Shaping a minibinder against a Planctomycetota cupin

The target was a cupin from Planctomycetota, possibly a single domain of a larger protein.

Target sequence: MADPHPLPNPVIDARPLGAALATAKTTVLAKTTAFEIIRLVVPAGKTIPEHQAKGDITVHCLEGCVDFMVGTITRRLEAGLLLSVPQGERHAVHGIDDASLILPRFCGRHDKRETAARMIHHDHPNPVPVLQGQAA

The site spanned strands and adjoining loops, mixing the target's hydrophobic Val28, Ile38 and Pro49 with polar His51 and Gln52 and positively charged Lys46, Lys54 and Arg105.

Starting binder, 76 residues: PSLNLMSDDEFFRIMKRFVKSFIRKNGRYPSFSEVKSHFQKEYGADIDEDRLSDIMSDVIIALEIEGFSDAEEENQ

Co-folded model of the target and the binder:
């Protein structure tokens, strides 16, 4: 039966996958018009290639181990550790042990394009302010 | 023609198509430089590297969620 009153702030089970990690894939745990929260699955030996993002991101290693490359520095993330990547920094991820991570990211355009282009007039009279990374 | 006039949704679609084709052909993601070279060749001139990198980030995540890169990389 449909829930007539969906709960605000749904609780998401983001605990380590444990044995299920071996067959898991990257998934979206939560998505709003402003950001999404990704469970990123990185098998040992896999590299997610270097790229930049327009906004800050946070990366929280839940299980396993990865090297997280930010600019010219590599930071090892083991279970329980997290880091943040400033807007504009190049970053990549390399699996050391099979890993899953929680990764909140902004909707990659900063300008509410997902909100505005898709269905949105929901920001209709008072659009959400554009993130102020800068410019250019 | 300028990418600057293309909507982000259109850009995402054409970049996703290019990246999938590249992975299928080469067994790996393209580098940022390879993506940039492709779009400079196809659309000319001034590439906004920040926009390109932002769209590329979205494409990478989308393909990871689909499991596309794992399947294609294993087939290589």
């Amino acid at each position: 039966m449909a829930d007539p009153h969906p709960l605000p702030n749904p609780v998401i089970d983001a605990r380590p996958l444990g044995a299920a990690l071996a067959t898991a894939k990257t998934t979206v745990l939560a998505k709003t018009t402003a950001f999404e929260i990704i469970r990123l699955v990185v098998p040992a030996g896999k590299t997610i290639p270097e790229h930049q993002a327009k906004g800050d991101i946070t990366v929280h290693c839940l299980e396993g181990c990865v090297d997280f490359m930010v600019g010219t520095i590599t930071r090892r993330l083991e279970a329980g550790l997290l880091l943040s990547v400033p807007q504009g920094e190049r970053h990549a991820v390399h699996g050391i042990d099979d890993a899953s991570l929680i990764l909140p990211r902004f909707c990659g355009r900063h300008d509410k394009r997902e909100t505005a282009a898709r269905m949105i007039h929901h920001d209709h009279p008072n659009p959400v302010p554009v993130l102020q990374g800068q410019a250019a | 023609p300028s990418l600057n006039l293309m909507s982000d949704d259109e850009f995402f679609r054409i970049m996703k198509r290019f990246v999938k084709s590249f992975i299928r052909k080469n067994g790996r993601y393209p580098s940022f430089s390879e993506v940039k070279s492709h779009f400079q060749k196809e659309y000319g001139a001034d590439i906004d590297e920040d926009r390109l990198s932002d769209i590329m980030s979205d494409v990478i995540i989308a393909l990871e969620i689909e499991g596309f890169s794992d399947a294609e990389e294993e087939n290589q």

The binder met this surface mainly through its third helix. The structures were computed, and every effect came from comparing predicted interfaces, with nothing measured. Each step made one or more swaps in the binder, beginning from the baseline, meaning the best design so far.

1. Asparagine went in place of Asp8, which had no steady target contact, and glutamine in place of Ile60, which rested against the target's Pro49 and His51. The pair was predicted to leave a far poorer binder than the baseline and was dropped. No reliable pose emerged. Making a hydrophobic contact polar was the likelier cause, though neither swap was tested alone.

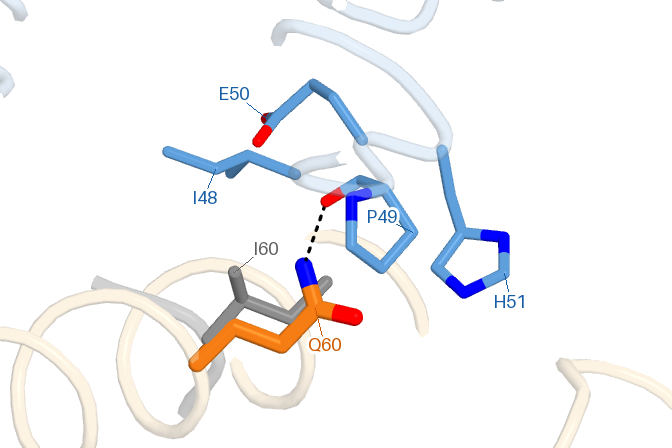
Glutamine in place of Ile60 near the target's Pro49 and His51, with the old side chain gray, the new one orange and target residues blue. In every panel, a dashed line is a polar contact in that particular model; the description keeps to bonds found in a majority of the models.

2. Histidine went in place of Asp58, the salt-bridge partner of the target's Arg105, and arginine in place of Ile60, which lay on the target's Pro49 and His51. Predicted binding deteriorated sharply, and the baseline stood. The binder could not be placed with confidence. Removing an acid and adding a base probably suited this positive surface badly, as did losing isoleucine again.

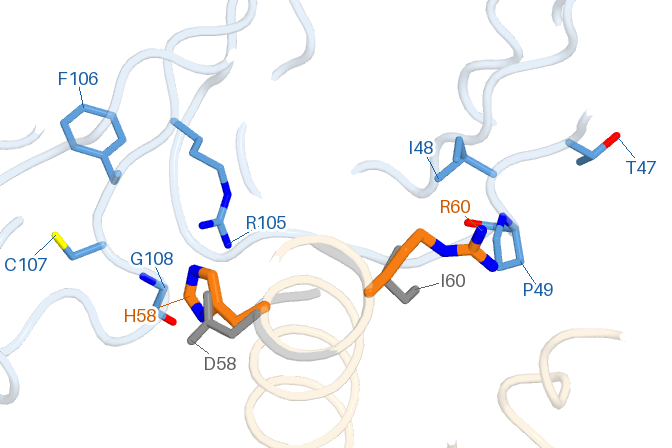
Histidine in place of Asp58 and arginine in place of Ile60, laid onto the earlier pose, near the target's Pro49 and Arg105.

3. Glutamate went in place of Asp70, a loop residue paired with the target's Lys46. The modelled complex appeared about as stable as the baseline, so aspartate stayed. The pose shifted but the salt bridge survived, suggesting that either acid could reach.

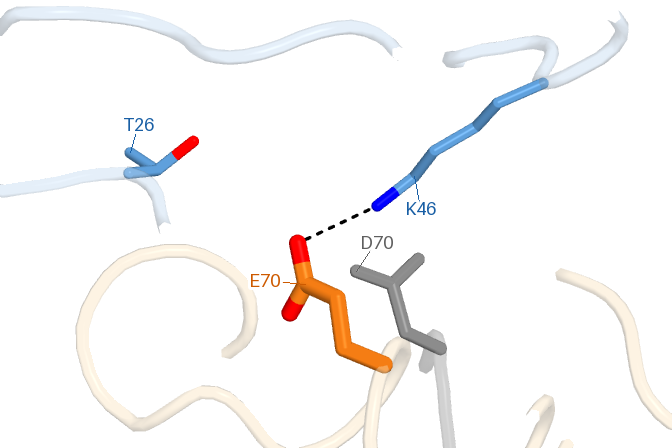
Glutamate in place of Asp70 near the target's Thr26 and Lys46.

4. Tryptophan went in place of Asp8, a first-helix residue without a steady partner, and valine in place of Tyr29, a loop residue lying on the target's Pro49. This was predicted to make a poorer binder and was discarded. In a different pose, Trp8 met the target's Lys112 while Val29 still touched Pro49. Either the smaller loop side chain or the repositioning could have been responsible.

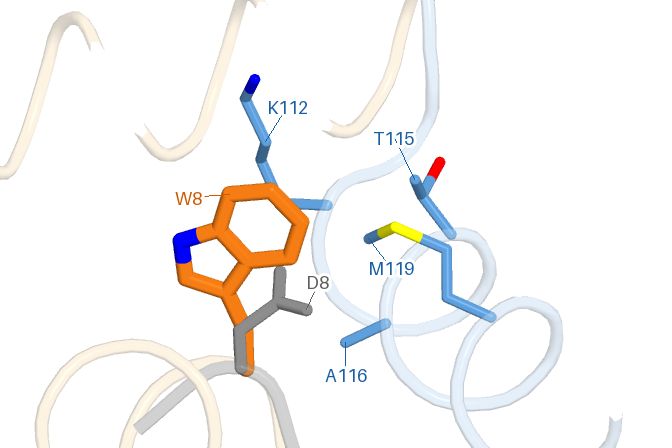
Tryptophan in place of Asp8, with the old binder laid onto the new pose, near the target's Lys112, Thr115 and Met119.

5. Tryptophan went in place of Tyr29, beside the target's Pro49, and glutamine in place of Ser57, which touched the target's His51 and hydrogen-bonded to its Arg105. Computed binding deteriorated, and neither swap was kept. There was no dependable pose to inspect, but both side chains grew, so crowding was plausible.

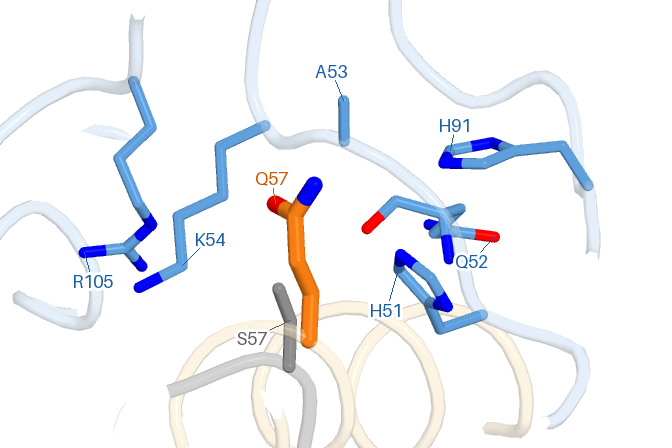
Glutamine in place of Ser57 near the target's His51, Gln52 and Arg105.

6. Phenylalanine went in place of Tyr29, removing only the hydroxyl from the ring on the target's Pro49. The modelled complex appeared less stable than the baseline, so tyrosine stayed. The ring still met Pro49, but the pose shifted and the binder's Asp70 lost its salt bridge to the target's Lys46. The hydroxyl may have mattered indirectly, through how the binder sat.

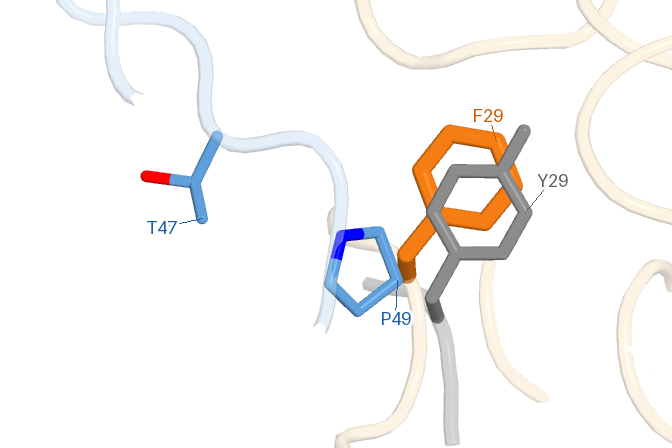
Phenylalanine in place of Tyr29 near the target's Thr47 and Pro49.

7. Leucine went in place of Phe32, a second-helix residue that grazed the target's Arg90. The swap was predicted to leave binding essentially unchanged and was not adopted. Leucine settled against the target's His51 and Arg90, while in the shifted pose the binder's Ile61 left the target's Ile38. Gain and loss may have cancelled.

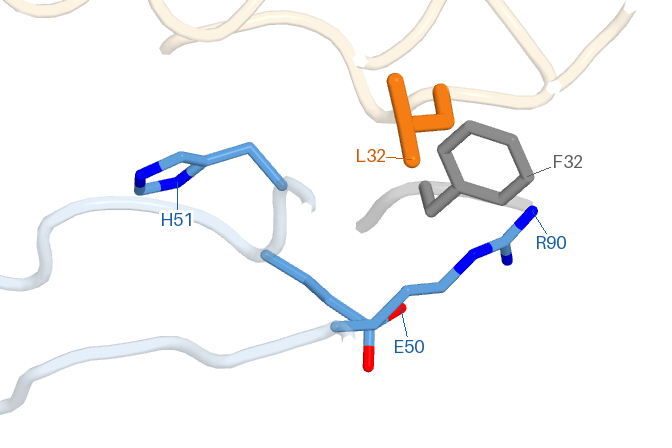
Leucine in place of Phe32 near the target's His51 and Arg90.

8. Lysine went in place of Ser7, which had no lasting contact, and arginine in place of Glu64, which touched the target's Thr26 and paired with its Lys46. Predicted binding deteriorated, and the baseline held. Lys7 found no partner. Arg64 reached the target's Thr26, Ile48 and Val41 backbone, but Lys46 lost its links to binder positions 64, 69 and 70. Reversing the charge probably broke up that cluster, although the swap was not isolated.

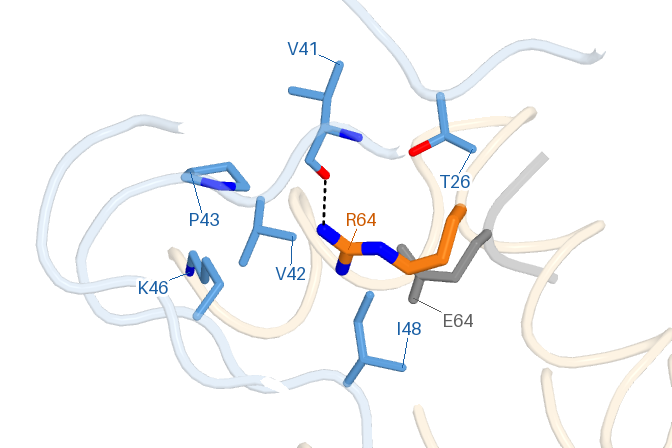
Arginine in place of Glu64 near the target's Thr26, Val41, Lys46 and Ile48.

9. Glycine went in place of Ser53, a third-helix residue that leaned on the target's Gln52 and hydrogen-bonded to its backbone. The modelled complex appeared more stable and became the baseline. The pose shifted, glycine only brushed Gln52, and the binder's Ile60 left the target's Pro49. These contacts did not explain the gain; extra room for the helix to settle was one possibility.

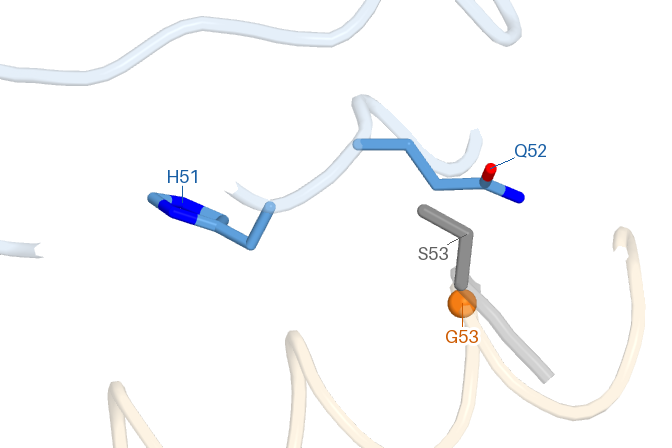
Glycine in place of Ser53 near the target's His51 and Gln52.

10. Asparagine went in place of both Asp50 and Glu66. The former had a backbone hydrogen bond to the target's Gln52 and touched its Arg109; the latter skimmed its Lys25. Predicted binding persisted about unchanged, so the baseline remained. Asn50 kept the bond and lay against Gln52, while Asn66 had no steady partner. Gains elsewhere, including binder Met56 on target His51, perhaps offset losses such as the binder's Asp70 salt bridge.

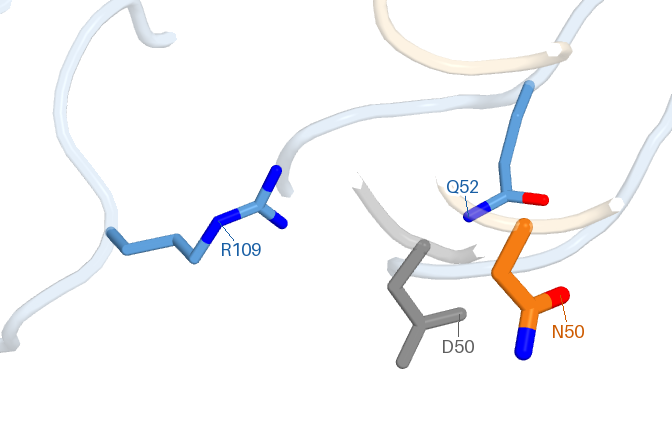
Asparagine in place of Asp50 near the target's Gln52 and Arg109.

11. Aspartate went in place of Glu49, which formed a salt bridge with the target's Arg90. The computed complex appeared as stable as the baseline, and glutamate stayed. The shorter acid only grazed the target's Gln52 and Arg90, while the binder's Ile60 regained the target's Pro49. The bridge seemed dispensable or easily compensated.

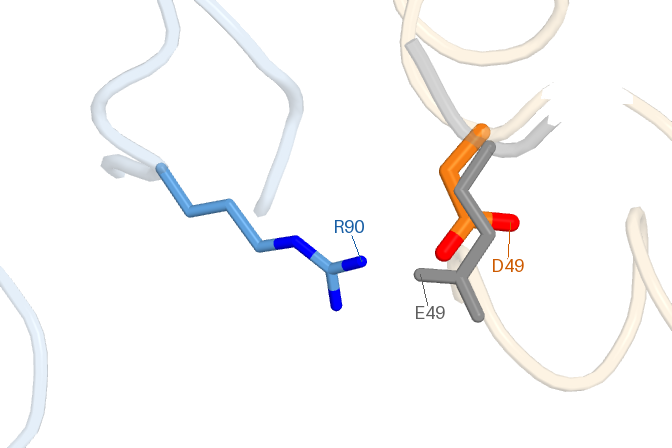
Aspartate in place of Glu49 near the target's Arg90.

12. Phenylalanine went in place of Glu49, partner of the target's Arg90, and asparagine in place of Ser69, which hydrogen-bonded to the target's Lys46. The pair was predicted to leave an equivalent binder and was set aside. Phe49 hardly reached the target's Gln52, Asn69 hardly reached Lys46, and the binder's Asp70 lost its salt bridge. These flanking polar links apparently contributed little.

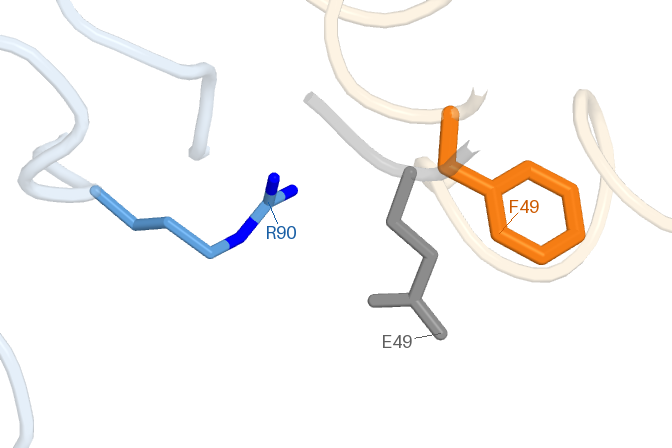
Phenylalanine in place of Glu49 near the target's Arg90.

13. Glutamate went in place of Asp54, which by then hydrogen-bonded to the target's Gln52, touched its Lys54 and paired with its Arg109. Lysine went in place of Ile65, which rested on the target's Thr26 and Val28. Predicted binding improved greatly, and both swaps entered the baseline. Glu54 lay against the target's Gln52 and Lys54. Lys65 kept the Val28 contact and formed a salt bridge with the target's Glu36, despite the like charge of its nearby Lys31. In the shifted pose, the binder's Asp50 and Gly53 gained hydrogen bonds to Gln52, and its Met56 met the target's His51. Better seating of the whole helix was a plausible reason, but neither swap could be credited alone.

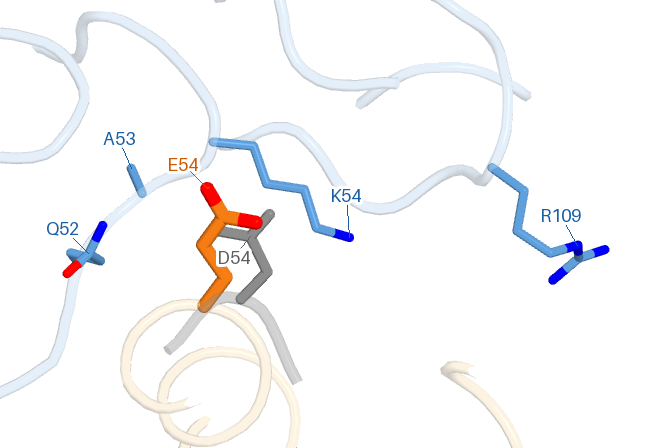
Glutamate in place of Asp54 near the target's Gln52, Lys54 and Arg109.

14. Glycine went in place of Ser57, which sat against the target's His51. The modelled complex appeared more stable than the baseline, and the swap was carried forward. Glycine made only faint contact with the target's His51 and Gln52, and the binder's Glu64 left the target's Ile48. No added interaction explained the gain, but limited space would fit both this result and the setback involving glutamine in step 5.

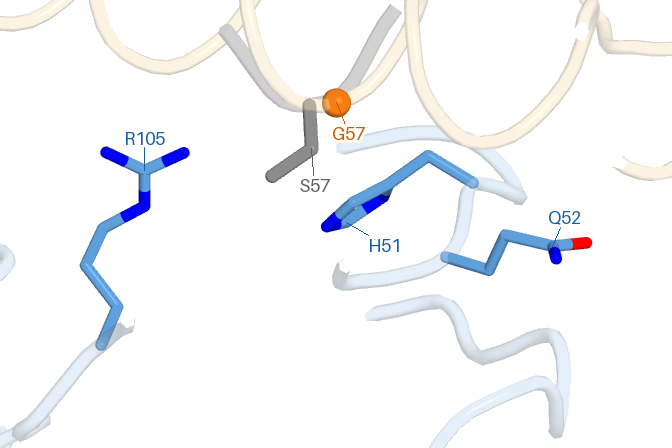
Glycine in place of Ser57 near the target's His51, Gln52 and Arg105.

15. Serine went in place of Gly53, whose backbone bonded to that of the target's Gln52, and alanine in place of Glu74, a tail residue without steady contacts. This was predicted to leave the binder about as good as the baseline, which was retained. As the pose shifted, Ser53 kept the bond, added hydrogen bonding to Gln52 and touched the target's Arg90, while the binder's Glu54 left Gln52. Glycine's earlier advantage may therefore have depended on its surroundings.

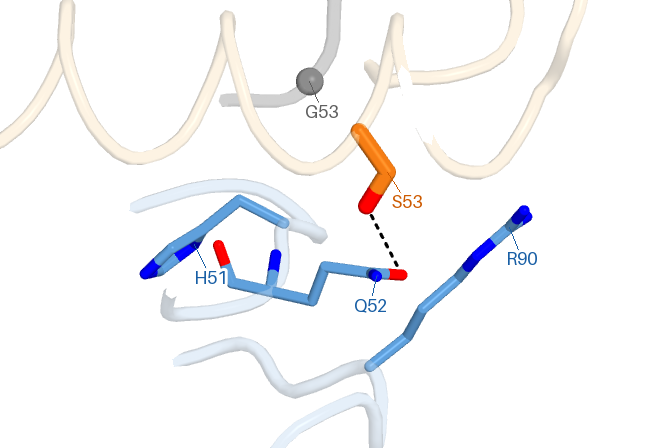
Serine in place of Gly53 near the target's Gln52 and Arg90.

16. Glutamate again went in place of Asp70, now only skimming the target's Lys25 and Lys46. Computed binding held level, and aspartate stayed. Glutamate brushed the same lysines and the target's Ala24, probably too loosely to matter.

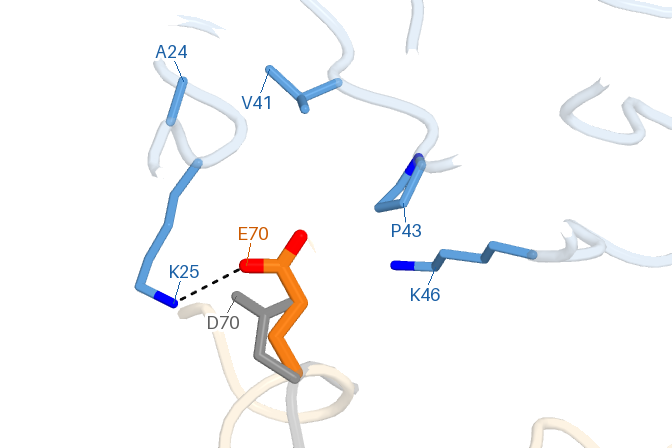
Glutamate in place of Asp70 near the target's Ala24, Lys25 and Lys46.

17. Asparagine went in place of Pro1, which had no steady target contact. The modelled complex appeared as stable as the baseline, and proline stayed. Asparagine found no partner either, presumably because this terminus lay away from the interface.

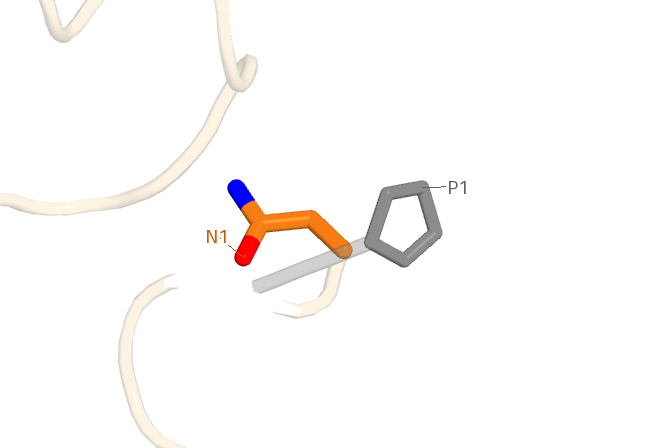
Asparagine in place of Pro1, with no target residue close enough to draw.

18. Arginine went in place of Lys65, which touched the target's Val28 and paired with its Glu36 near its Lys31. The swap was predicted to leave a comparable binder, so lysine stayed. In a shifted pose, arginine kept Val28 but lost both the salt bridge and the close approach to Lys31. Attraction and repulsion may have roughly cancelled, which cautioned against crediting step 13 to that bridge alone.

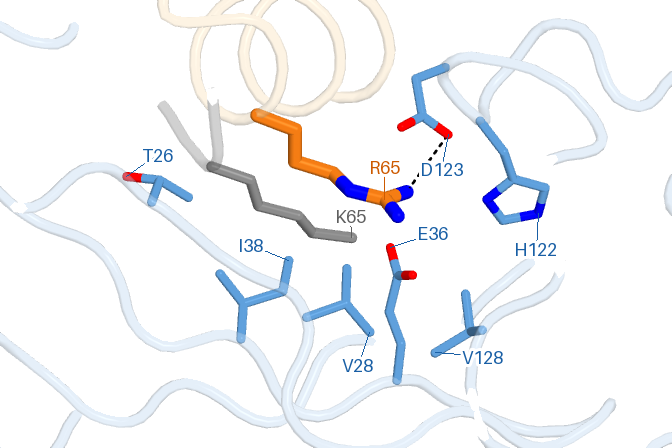
Arginine in place of Lys65 near the target's Val28 and Glu36.

The best design was the baseline reached in step 14, with glycine in place of Ser53 and Ser57, glutamate in place of Asp54 and lysine in place of Ile65. It had a confidently modelled interface and was predicted to bind far better than the start.

Final sequence: PSLNLMSDDEFFRIMKRFVKSFIRKNGRYPSFSEVKSHFQKEYGADIDEDRLGEIMGDVIIALEKEGFSDAEEENQ

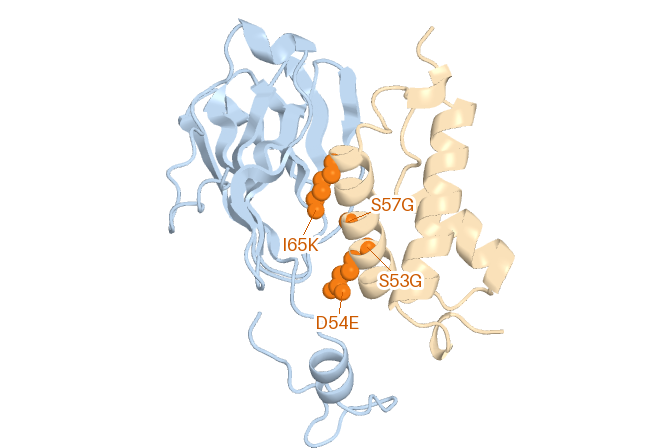
The whole final complex, with the target pale blue, the binder pale orange and side chains differing from the start as orange spheres.

Overall, the predictions favored a third helix with hydrophobic side chains at its center: Ile60 on the target's Ile48, Pro49 and His51, and Ile61, never varied, on its Ile38 and Arg105. Acids flanked these, with Asp58 pairing with the target's Lys54 and Arg105, and Glu64 with its Lys46. Glutamate at binder position 54 was favored together with a long, positive side chain at 65, where lysine and arginine served alike. Facing the target's His51 and Gln52, small residues did best: glycine at 57, and glycine or, in the later setting, serine at 53. Outside the helix, tyrosine remained the preferred residue at 29, against the target's Pro49.

The predictions disfavored designs with a polar or charged residue at binder position 60, no acid at 58 or 64, or more bulk at 57, although all of that evidence came from paired swaps. Changes tried at binder positions 1, 32, 49, 50, 66, 69, 70 and 74 made little predicted difference, even when they added contacts.